# Nanobody variants against Culicidae peptidyl-tRNA hydrolase

The target is peptidyl-tRNA hydrolase from Culicidae (mosquitoes).

Target sequence: MNLLKSVVKAVAGPTKMVLVVRSDLGLKKGKIASQCAHAAVMCYVRSASVNESMLKRWLVQGQPKIVVKVDDLEGMERIAELAAEKKVVAEIVRDAGRTQVQSGTETVLGLGPDSAEVIDSLAGHLKLM

Starting nanobody, numbered sequentially along the chain: QVQLQESGGGLVQAGGSLRLSCTTSGRTSDIRAISWFRQAPGEEREFVGAIYLSTGRTYYADSVKGRFTISRDNAKNTFYLQMNSLKTEDTAVYYCAALVSYREIGAISSYRYWGQGTQVTVSS

The predicted pose of the binder on its target:
Amino acid sequence: MNLLKSVVKAVAGPTKMVLVVRSDLGLKKGKIASQCAHAAVMCYVRSASVNESMLKRWLVQGQPKIVVKVDDLEGMERIAELAAEKKVVAEIVRDAGRTQVQSGTETVLGLGPDSAEVIDSLAGHLKLM
Amino acid sequence: QVQLQESGGGLVQAGGSLRLSCTTSGRTSDIRAISWFRQAPGEEREFVGAIYLSTGRTYYADSVKGRFTISRDNAKNTFYLQMNSLKTEDTAVYYCAALVSYREIGAISSYRYWGQGTQVTVSS
């Protein structure tokens, strides 16, 4: 039995992924859901390459995800810039243009997964969807 | 594809000034930031500074803060590196590079698109 590893794992802080949706696009629920799913997969793939230990913590913790809204593209891009500077995974979904919005429209920003503290420093001010 | 071309390099005396240009073409709507790197003989390429296109925010390496300024032409395809109070240690080939994803702006590996470089030589 590896009690020390269990104790170290238990003191690791909470993790989360945040999915930031542009409220100015007026997307319907189904589109929001599919775009958020796409963002989560992109964040997973990137994190497996560049932040595997954090990804494993998030997986063990049940993959906590929070969906929030941002007013417009400039707000979303500013958060993505800050995330990159903090070395937090940031992935933007661009819609294929099949429904509701023009092709290439940036719809959702995925952040993380990362420590809840770091994620909150980036997106803690945003309202829940 | 994104294409980049530097210009404005040359020989300048220490304490002098020089302005470099980086002209962008191709799929410029994909560009998130324009960055300047430099490489002195026998050294690794190093970050000088960057400007994000959406927000206009600029970032500079500590070695050039207060001396170098990055700006953008409002006609939108040209970026400038204004270099003031030049020192002999600023001698290098200067490259502009385009960031097309949200990756670390100071890391060479973040950049897929590079110019060919322009030589800056600062004499004492």
């Amino acid at each position: 039995m590896n009690l020390l590893k269990s104790v170290v794992k238990a003191v690791a802080g909470p993790t989360k992924m945040v999915l930031v949706v542009r409220s100015d696009l007026g997307l319907k629920k189904g589109k929001i859901a599919s775009q958020c799913a796409h963002a989560a997969v992109m964040c997973y793939v990137r994190s497996a390459s560049v932040n595997e230990s954090m990804l494993k913590r998030w997986l063990v913790q049940g993959q906590p995800k929070i969906v929030v809204k941002v007013d417009d593209l400039e707000g979303m891009e500013r958060i993505a810039e800050l995330a990159a500077e903090k070395k937090v995974v940031a992935e933007i979904v661009r819609d294929a243009g099949r429904t509701q919005v023009q092709s290439g429209t940036e719809t959702v920003l995925g952040l993380g997964p990362d420590s809840a503290e770091v994620i909150d420093s980036l997106a803690g001010h945003l309202k829940l969807m | 594809q994104v294409q980049l071309q530097e210009s404005g390099g040359g020989l300048v005396q220490a304490g002098g000034s020089l302005r470099l240009s980086c002209t962008t073409s191709g799929r410029t709507s994909d560009i998130r930031a324009i960055s300047w790197f430099r490489q002195a003989p026998g050294e690794e390429r190093e970050f000088v500074g960057a400007i994000y296109l959406s927000t206009g925010r600029t970032y500079y390496a500590d070695s050039v803060k207060g001396r170098f300024t990055i700006s953008r032409d409002n006609a939108k395809n040209t970026f400038y590196l204004q270099m003031n109070s030049l020192k002999t240690e600023d001698t290098a080939v200067y490259y502009c590079a385009a960031l097309v994803s949200y990756r670390e702006i100071g890391a060479i590996s973040s950049y897929r698109y590079w110019g060919q470089g322009t030589q800056v030589t600062v004499s004492s």

None of these binders has been made or assayed, so all structures and binding effects are predictions.

## Step 1: S54K, T55K and Y59D

In the binder's CDR2, Ser54, Thr55 and Tyr59 hydrogen-bond to Glu77, Glu81 and Glu85, respectively, along a target helix. Mutating all three is predicted to impair binding, and the variant cannot be placed reliably. Lysines might seem suited to this acidic helix, but they may fit poorly where short hydroxyl side chains sat, and Asp59 could repel target Glu85.

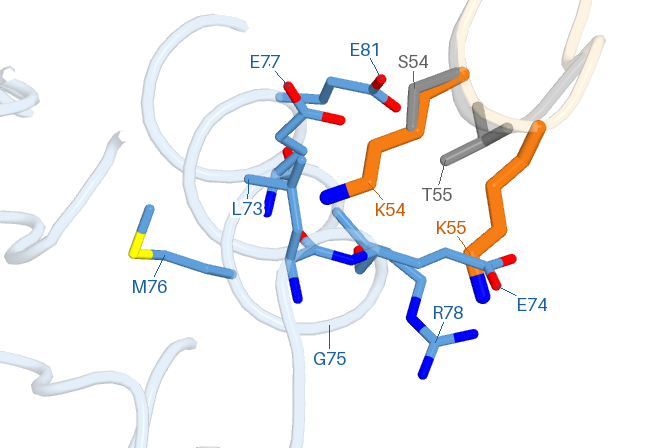
T55K and S54K overlaid on the parent pose, with old side chains gray, new ones orange, and target residues including Glu77, Arg78 and Glu81 blue. Dashes in these pictures mark polar contacts in a single prediction; only those that persist from model to model count as bonds in the text.

## Step 2: T55N

Binder Thr55 rests against target Arg78 and Glu81 and hydrogen-bonds to the latter. Asparagine here is predicted to be deleterious. No dependable pose emerges, though the larger amide may be unable to reproduce the hydroxyl's bonding geometry.

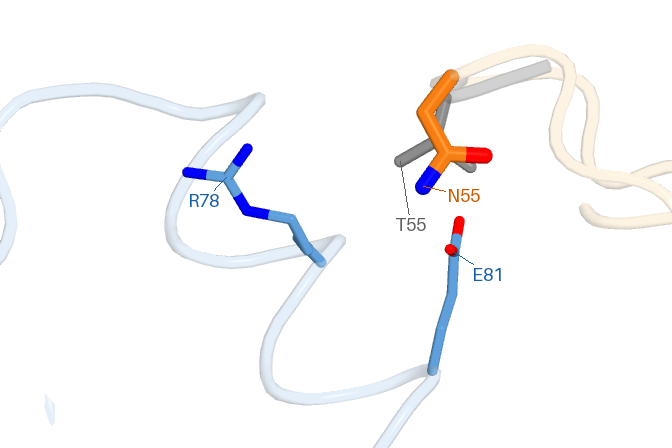
T55N overlaid on the parent pose beside target Arg78 and Glu81.

## Step 3: T55S

This mutation removes the methyl group of binder Thr55, next to target Arg78 and Glu81. It is predicted to be neutral, and the parent sequence stays unchanged. Ser55 loses the packing but bonds to target Glu81 through both backbone and side chain, suggesting that the hydroxyl matters more than the methyl.

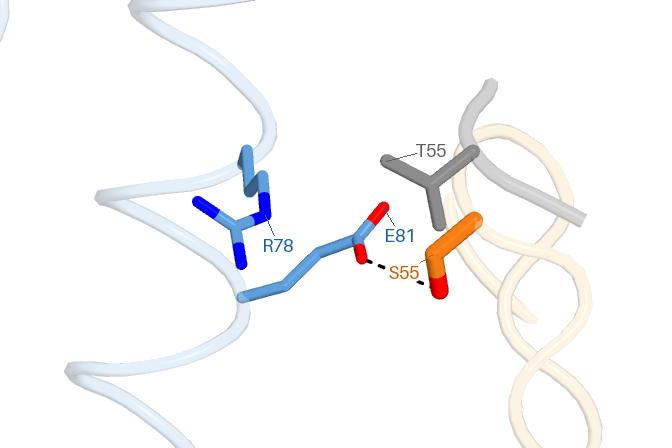
T55S beside target Arg78 and Glu81.

## Step 4: D30N, R32E and R103Y

In the binder's CDR1, Asp30 grazes target Arg94, and Arg32 forms salt bridges with target Glu77 and Glu106. CDR3's Arg103 lies against target Arg46. Predicted affinity is lower for the triple mutant, whose binding mode is uncertain. Reversing the charge at position 32 plausibly turns attraction into repulsion, although the other mutations may contribute.

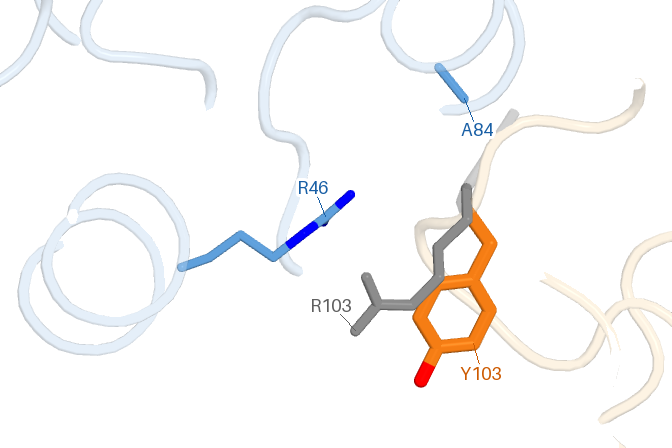
R103Y overlaid on the parent pose near target Arg46 and Ala84.

## Step 5: T55S, E104D and S110G

Binder Thr55 contacts target Arg78 and Glu81, binder Glu104 leans on target Lys87, and binder Ser110 has no lasting target contact. Together the mutations are predicted to weaken binding. There is no trustworthy pose to explain this. Since T55S alone is neutral, the cost probably arises in CDR3 or from the combination.

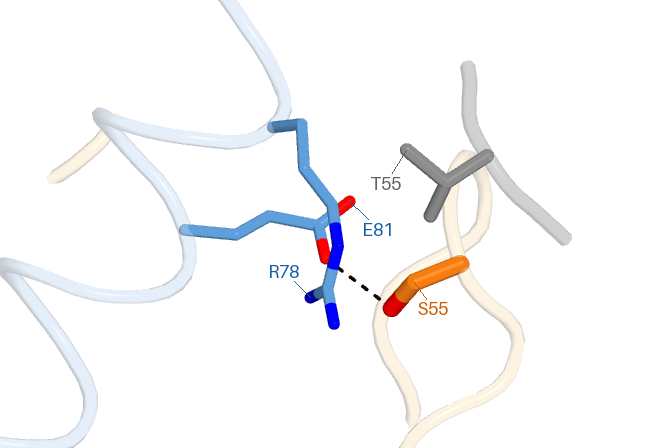
T55S with target Arg78 and Glu81.

## Step 6: Y52F and G106T

Binder Tyr52 sits against target Glu81, while binder Gly106 makes no consistent contact. The pair is predicted to improve binding and enters the parent sequence.

Phe52 covers more of the target helix, touching Glu81, Ala84 and Glu85, and Thr106 brushes target Lys87. Binder Ser54 and Thr55 gain backbone hydrogen bonds to target Glu81, while Tyr59 loses its bond to target Glu85. CDR2 may be seated more closely, but either mutation could be responsible.

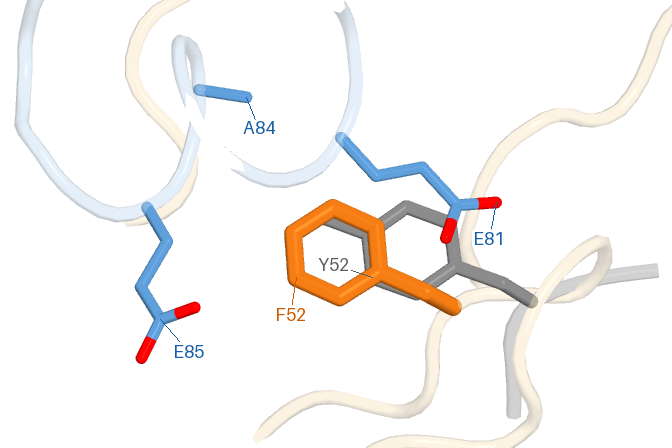
Y52F against target Glu81, Ala84 and Glu85.

## Step 7: S54R and T55S

Binder Ser54 and Thr55 both hydrogen-bond to target Glu81, and Thr55 also touches target Arg78. Predicted affinity is higher with the two mutations, so both carry forward. Arg54 lies along target Glu74 and Glu77 and forms a salt bridge with the latter, while the bonds to Glu81 persist. The added charge pair is a plausible cause, though R54 is not introduced alone.

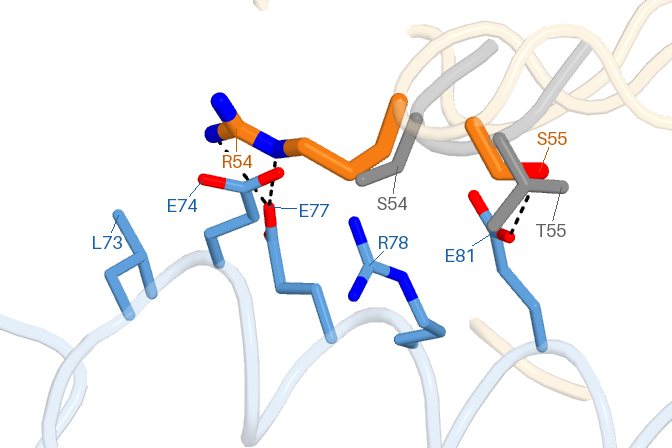
S54R and T55S near target Glu74, Glu77, Arg78 and Glu81.

## Step 8: E104D

In the current parent sequence, binder Glu104 both touches target Lys87 and forms a salt bridge with it. Shortening it to aspartate is predicted to be beneficial, and the mutation is kept. Asp104 preserves both interactions, and binder Thr106 gains a hydrogen bond to the same lysine. The shorter acid may hold that lysine where both CDR3 residues can reach it.

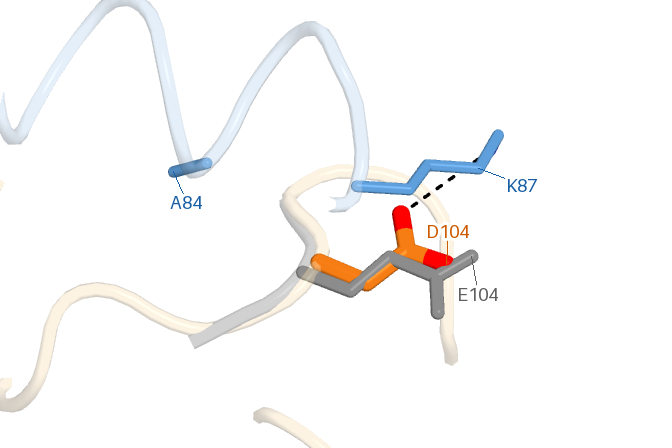
E104D beside target Ala84 and Lys87.

## Step 9: F52Y, R54S and R103T

Binder Phe52 covers target Glu81, Ala84 and Glu85, and Arg54 pairs with target Glu77. Binder Arg103 touches target Arg46 and here also forms a salt bridge with target Glu91. These mutations are predicted to impair binding severely.

Tyr52 hydrogen-bonds to target Glu85 but leaves Ala84, Ser54 offers target Glu77 only a hydrogen bond, and Thr103 scarcely reaches the target. Binder Ser55 also loses its backbone bond to target Glu81. A new salt bridge from binder Arg57 to that glutamate apparently cannot offset the lost packing and charge pairs.

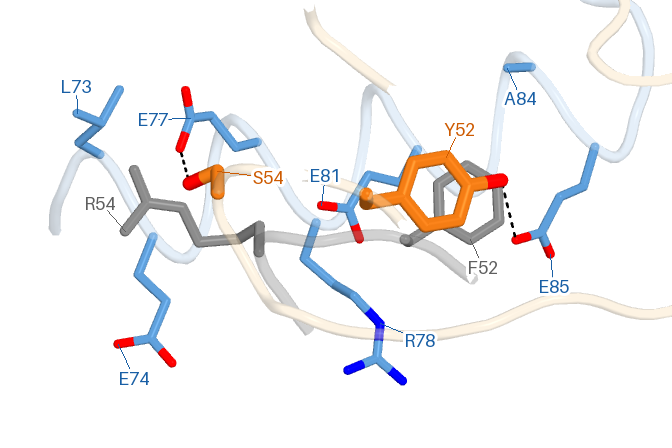
R54S and F52Y with target Glu77, Glu81, Ala84 and Glu85.

## Step 10: F52W, R54S and S101R

Binder Phe52 again starts against target Glu81, Ala84 and Glu85, and Arg54 against target Glu74, Glu77 and Glu81. Binder Ser101 has no stable partner on the target. The combination is predicted to strengthen binding and becomes the parent sequence.

Trp52 keeps all three packing contacts and adds a hydrogen bond to target Glu85, while Ser54 bonds to target Glu77. Binder Arg57 pairs with target Glu81, and Ile105 shifts its packing from target Ala84 to Glu85. The indole may help by combining a broad face with a hydrogen-bond donor. Arg101 makes no persistent contact, though its charge could contribute.

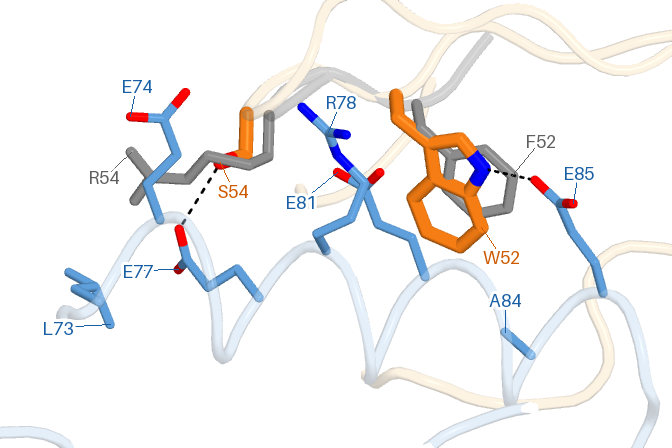
R54S and F52W with target Glu77, Glu81, Ala84 and Glu85.

## Step 11: W52K and Y59K

Binder Trp52 spans target Glu81, Ala84 and Glu85, and binder Tyr59 also rests on that last glutamate. With lysine at both positions, predicted affinity is far lower and no reliable complex is obtained. This end of the helix seems to need aromatic packing, for which complementary charge is a poor substitute.

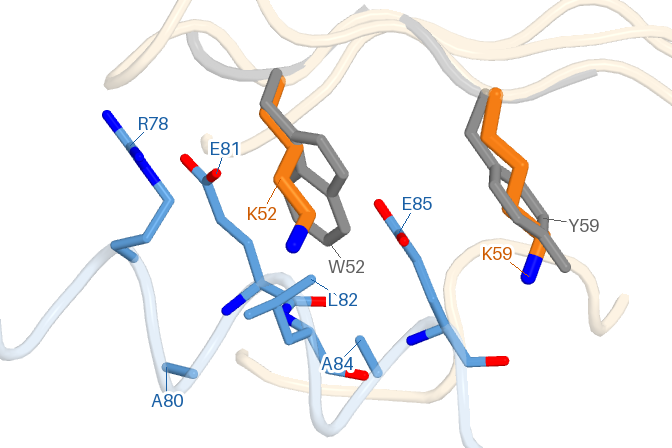
W52K and Y59K overlaid on the parent pose near target Glu81, Ala84 and Glu85.

## Step 12: R57K and D104W

Binder Arg57 lies against target Arg78 and forms salt bridges with Glu81 and Glu85, while binder Asp104 pairs with target Lys87. The double mutation is predicted to be neutral and is not retained.

Lys57 keeps only the packing on target Arg78. Trp104 contacts target Val50, Lys87 and Val88, hydrogen-bonding to the Val88 backbone. Binder Arg32 loses its bridge to target Glu77, and Thr106 its bond to target Lys87. The new packing may roughly balance the lost polar interactions.

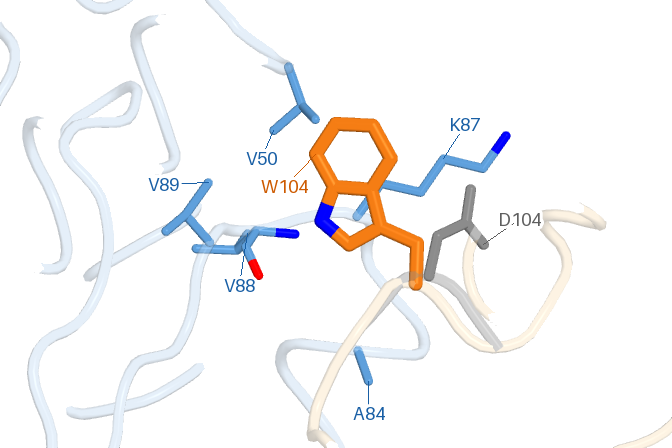
D104W among target Val50, Lys87 and Val88.

## Step 13: R103K and D104E

Binder Arg103 touches target Arg46, and Asp104 pairs with target Lys87. Both mutations conserve charge. They are predicted to weaken binding.

Lys103 only skims target Arg46 and Ala84, although binder Tyr102 gains a backbone hydrogen bond to that arginine. Glu104 keeps the salt bridge, but binder Thr106 loses its bond to target Lys87. This mirrors step 8, so the longer acid probably accounts for some of the loss.

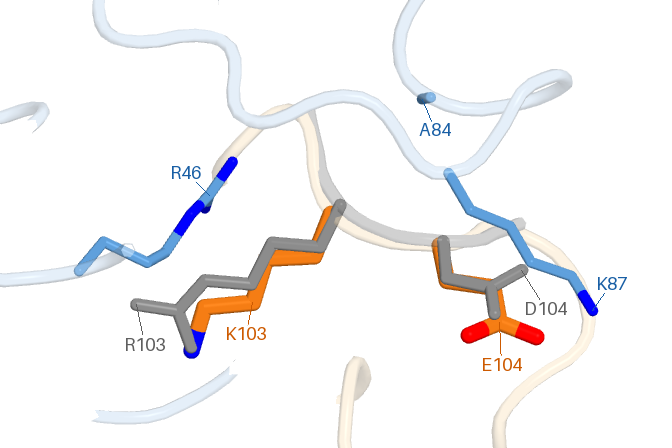
D104E and R103K near target Arg46, Ala84 and Lys87.

## Step 14: W52F, R103I and A107S

Binder Trp52 packs along the helix and bonds to target Glu85, Arg103 meets target Arg46, and binder Ala107 has no regular contact. This set is predicted to be strongly deleterious.

Phe52 and binder Ile105 both lose contact with target Glu85. Ile103 merely grazes target Ala84, Ser107 finds no partner, and binder Arg101 approaches the like-charged target Arg46. Phenylalanine serves in earlier parent sequences, so losing Arg103 may add to the cost of the smaller ring.

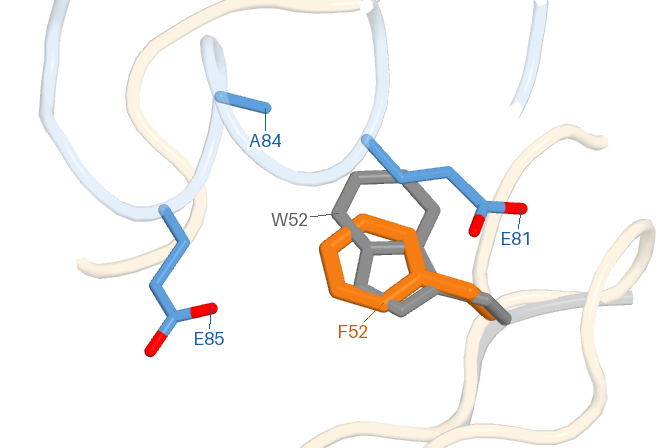
W52F against target Glu81, Ala84 and Glu85.

## Step 15: R32G and S55T

Binder Arg32 bridges target Glu77 and Glu106, and Ser55 hydrogen-bonds twice to target Glu81. Changing both is predicted to impair binding.

Gly32 has no sustained contact, Thr55 keeps one of the two bonds, and binder Ser54 switches from target Glu77 to Glu81. Binder Arg101 picks up target Glu106 but also nears target Arg94. Threonine and serine perform alike in step 3, which makes the loss of Arg32 the likelier cause.

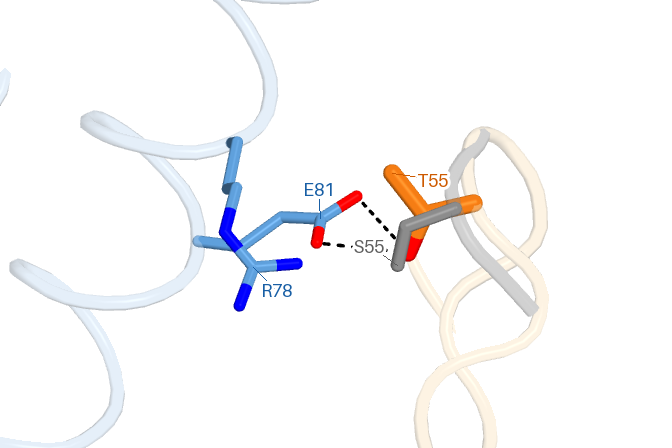
S55T beside target Arg78 and Glu81.

## Step 16: W52Y, R101Y and R103V

Binder Trp52 covers target Glu81, Ala84 and Glu85, binder Arg101 lacks a steady partner, and Arg103 rests on target Arg46. Predicted affinity is much lower after these mutations.

Tyr52 hydrogen-bonds to target Glu85 and the Glu81 backbone but gives up Ala84, which binder Ile105 now touches. Tyr101 and Val103 make only glancing contacts, and binder Ser55 loses its backbone bond to target Glu81. Reduced packing at positions 52 and 103 is a reasonable explanation, though the effects cannot be separated.

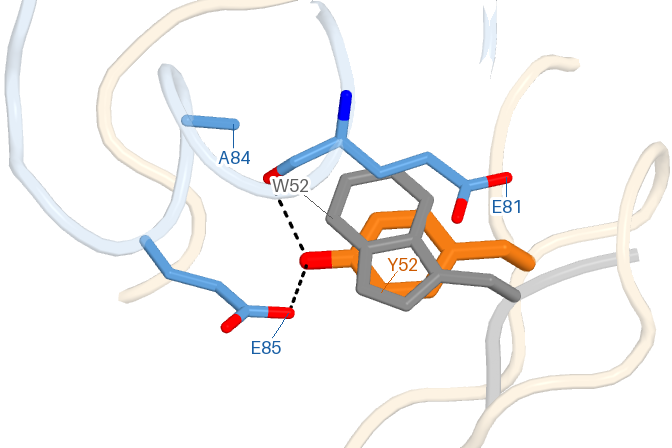
W52Y against target Glu81, Ala84 and Glu85.

## Y52W, T55S, S101R, E104D and G106T together

The best design is the parent sequence from step 10, which differs from the start by these five mutations. Its predicted affinity is far higher, and its interface is modelled with confidence.

Final sequence: QVQLQESGGGLVQAGGSLRLSCTTSGRTSDIRAISWFRQAPGEEREFVGAIWLSSGRTYYADSVKGRFTISRDNAKNTFYLQMNSLKTEDTAVYYCAALVRYRDITAISSYRYWGQGTQVTVSS

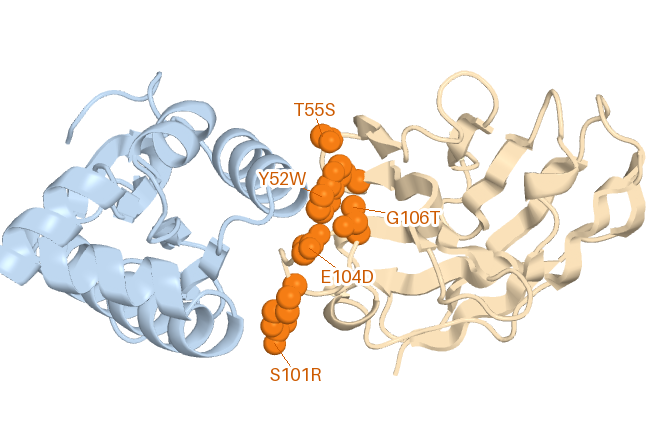
The whole final complex, with the target pale blue, the binder pale orange and side chains that differ from the start as orange spheres.

The predictions favor a binder that meets the target's acidic helix, at Glu77, Glu81 and Glu85, with aromatic surfaces and well-placed hydrogen-bond donors. In CDR2 this means tryptophan at 52, tyrosine at 59 and a small hydroxyl side chain at 55, with Arg57 supplying salt bridges. Position 54 accommodates serine or arginine, depending on the accompanying mutations. In CDR1, arginine at 32 links target Glu77 and Glu106.

In CDR3, Tyr102 packs against target Ala80, Glu81 and Ile92, and Ile105 bonds backbone to backbone with target Ala84. Aspartate is favored over glutamate at 104, where it shares target Lys87 with binder Thr106. Arginine also appears preferable at 103, despite the nearby charge of target Arg46. Every variant replacing it has lower predicted affinity, although each carries other mutations too.

The predictions disfavor asparagine at binder position 55, as well as combinations that remove Arg32 or trade the CDR2 aromatics for charged residues. Adding lysines opposite the acidic helix is not expected to make up for lost packing and hydrogen bonds.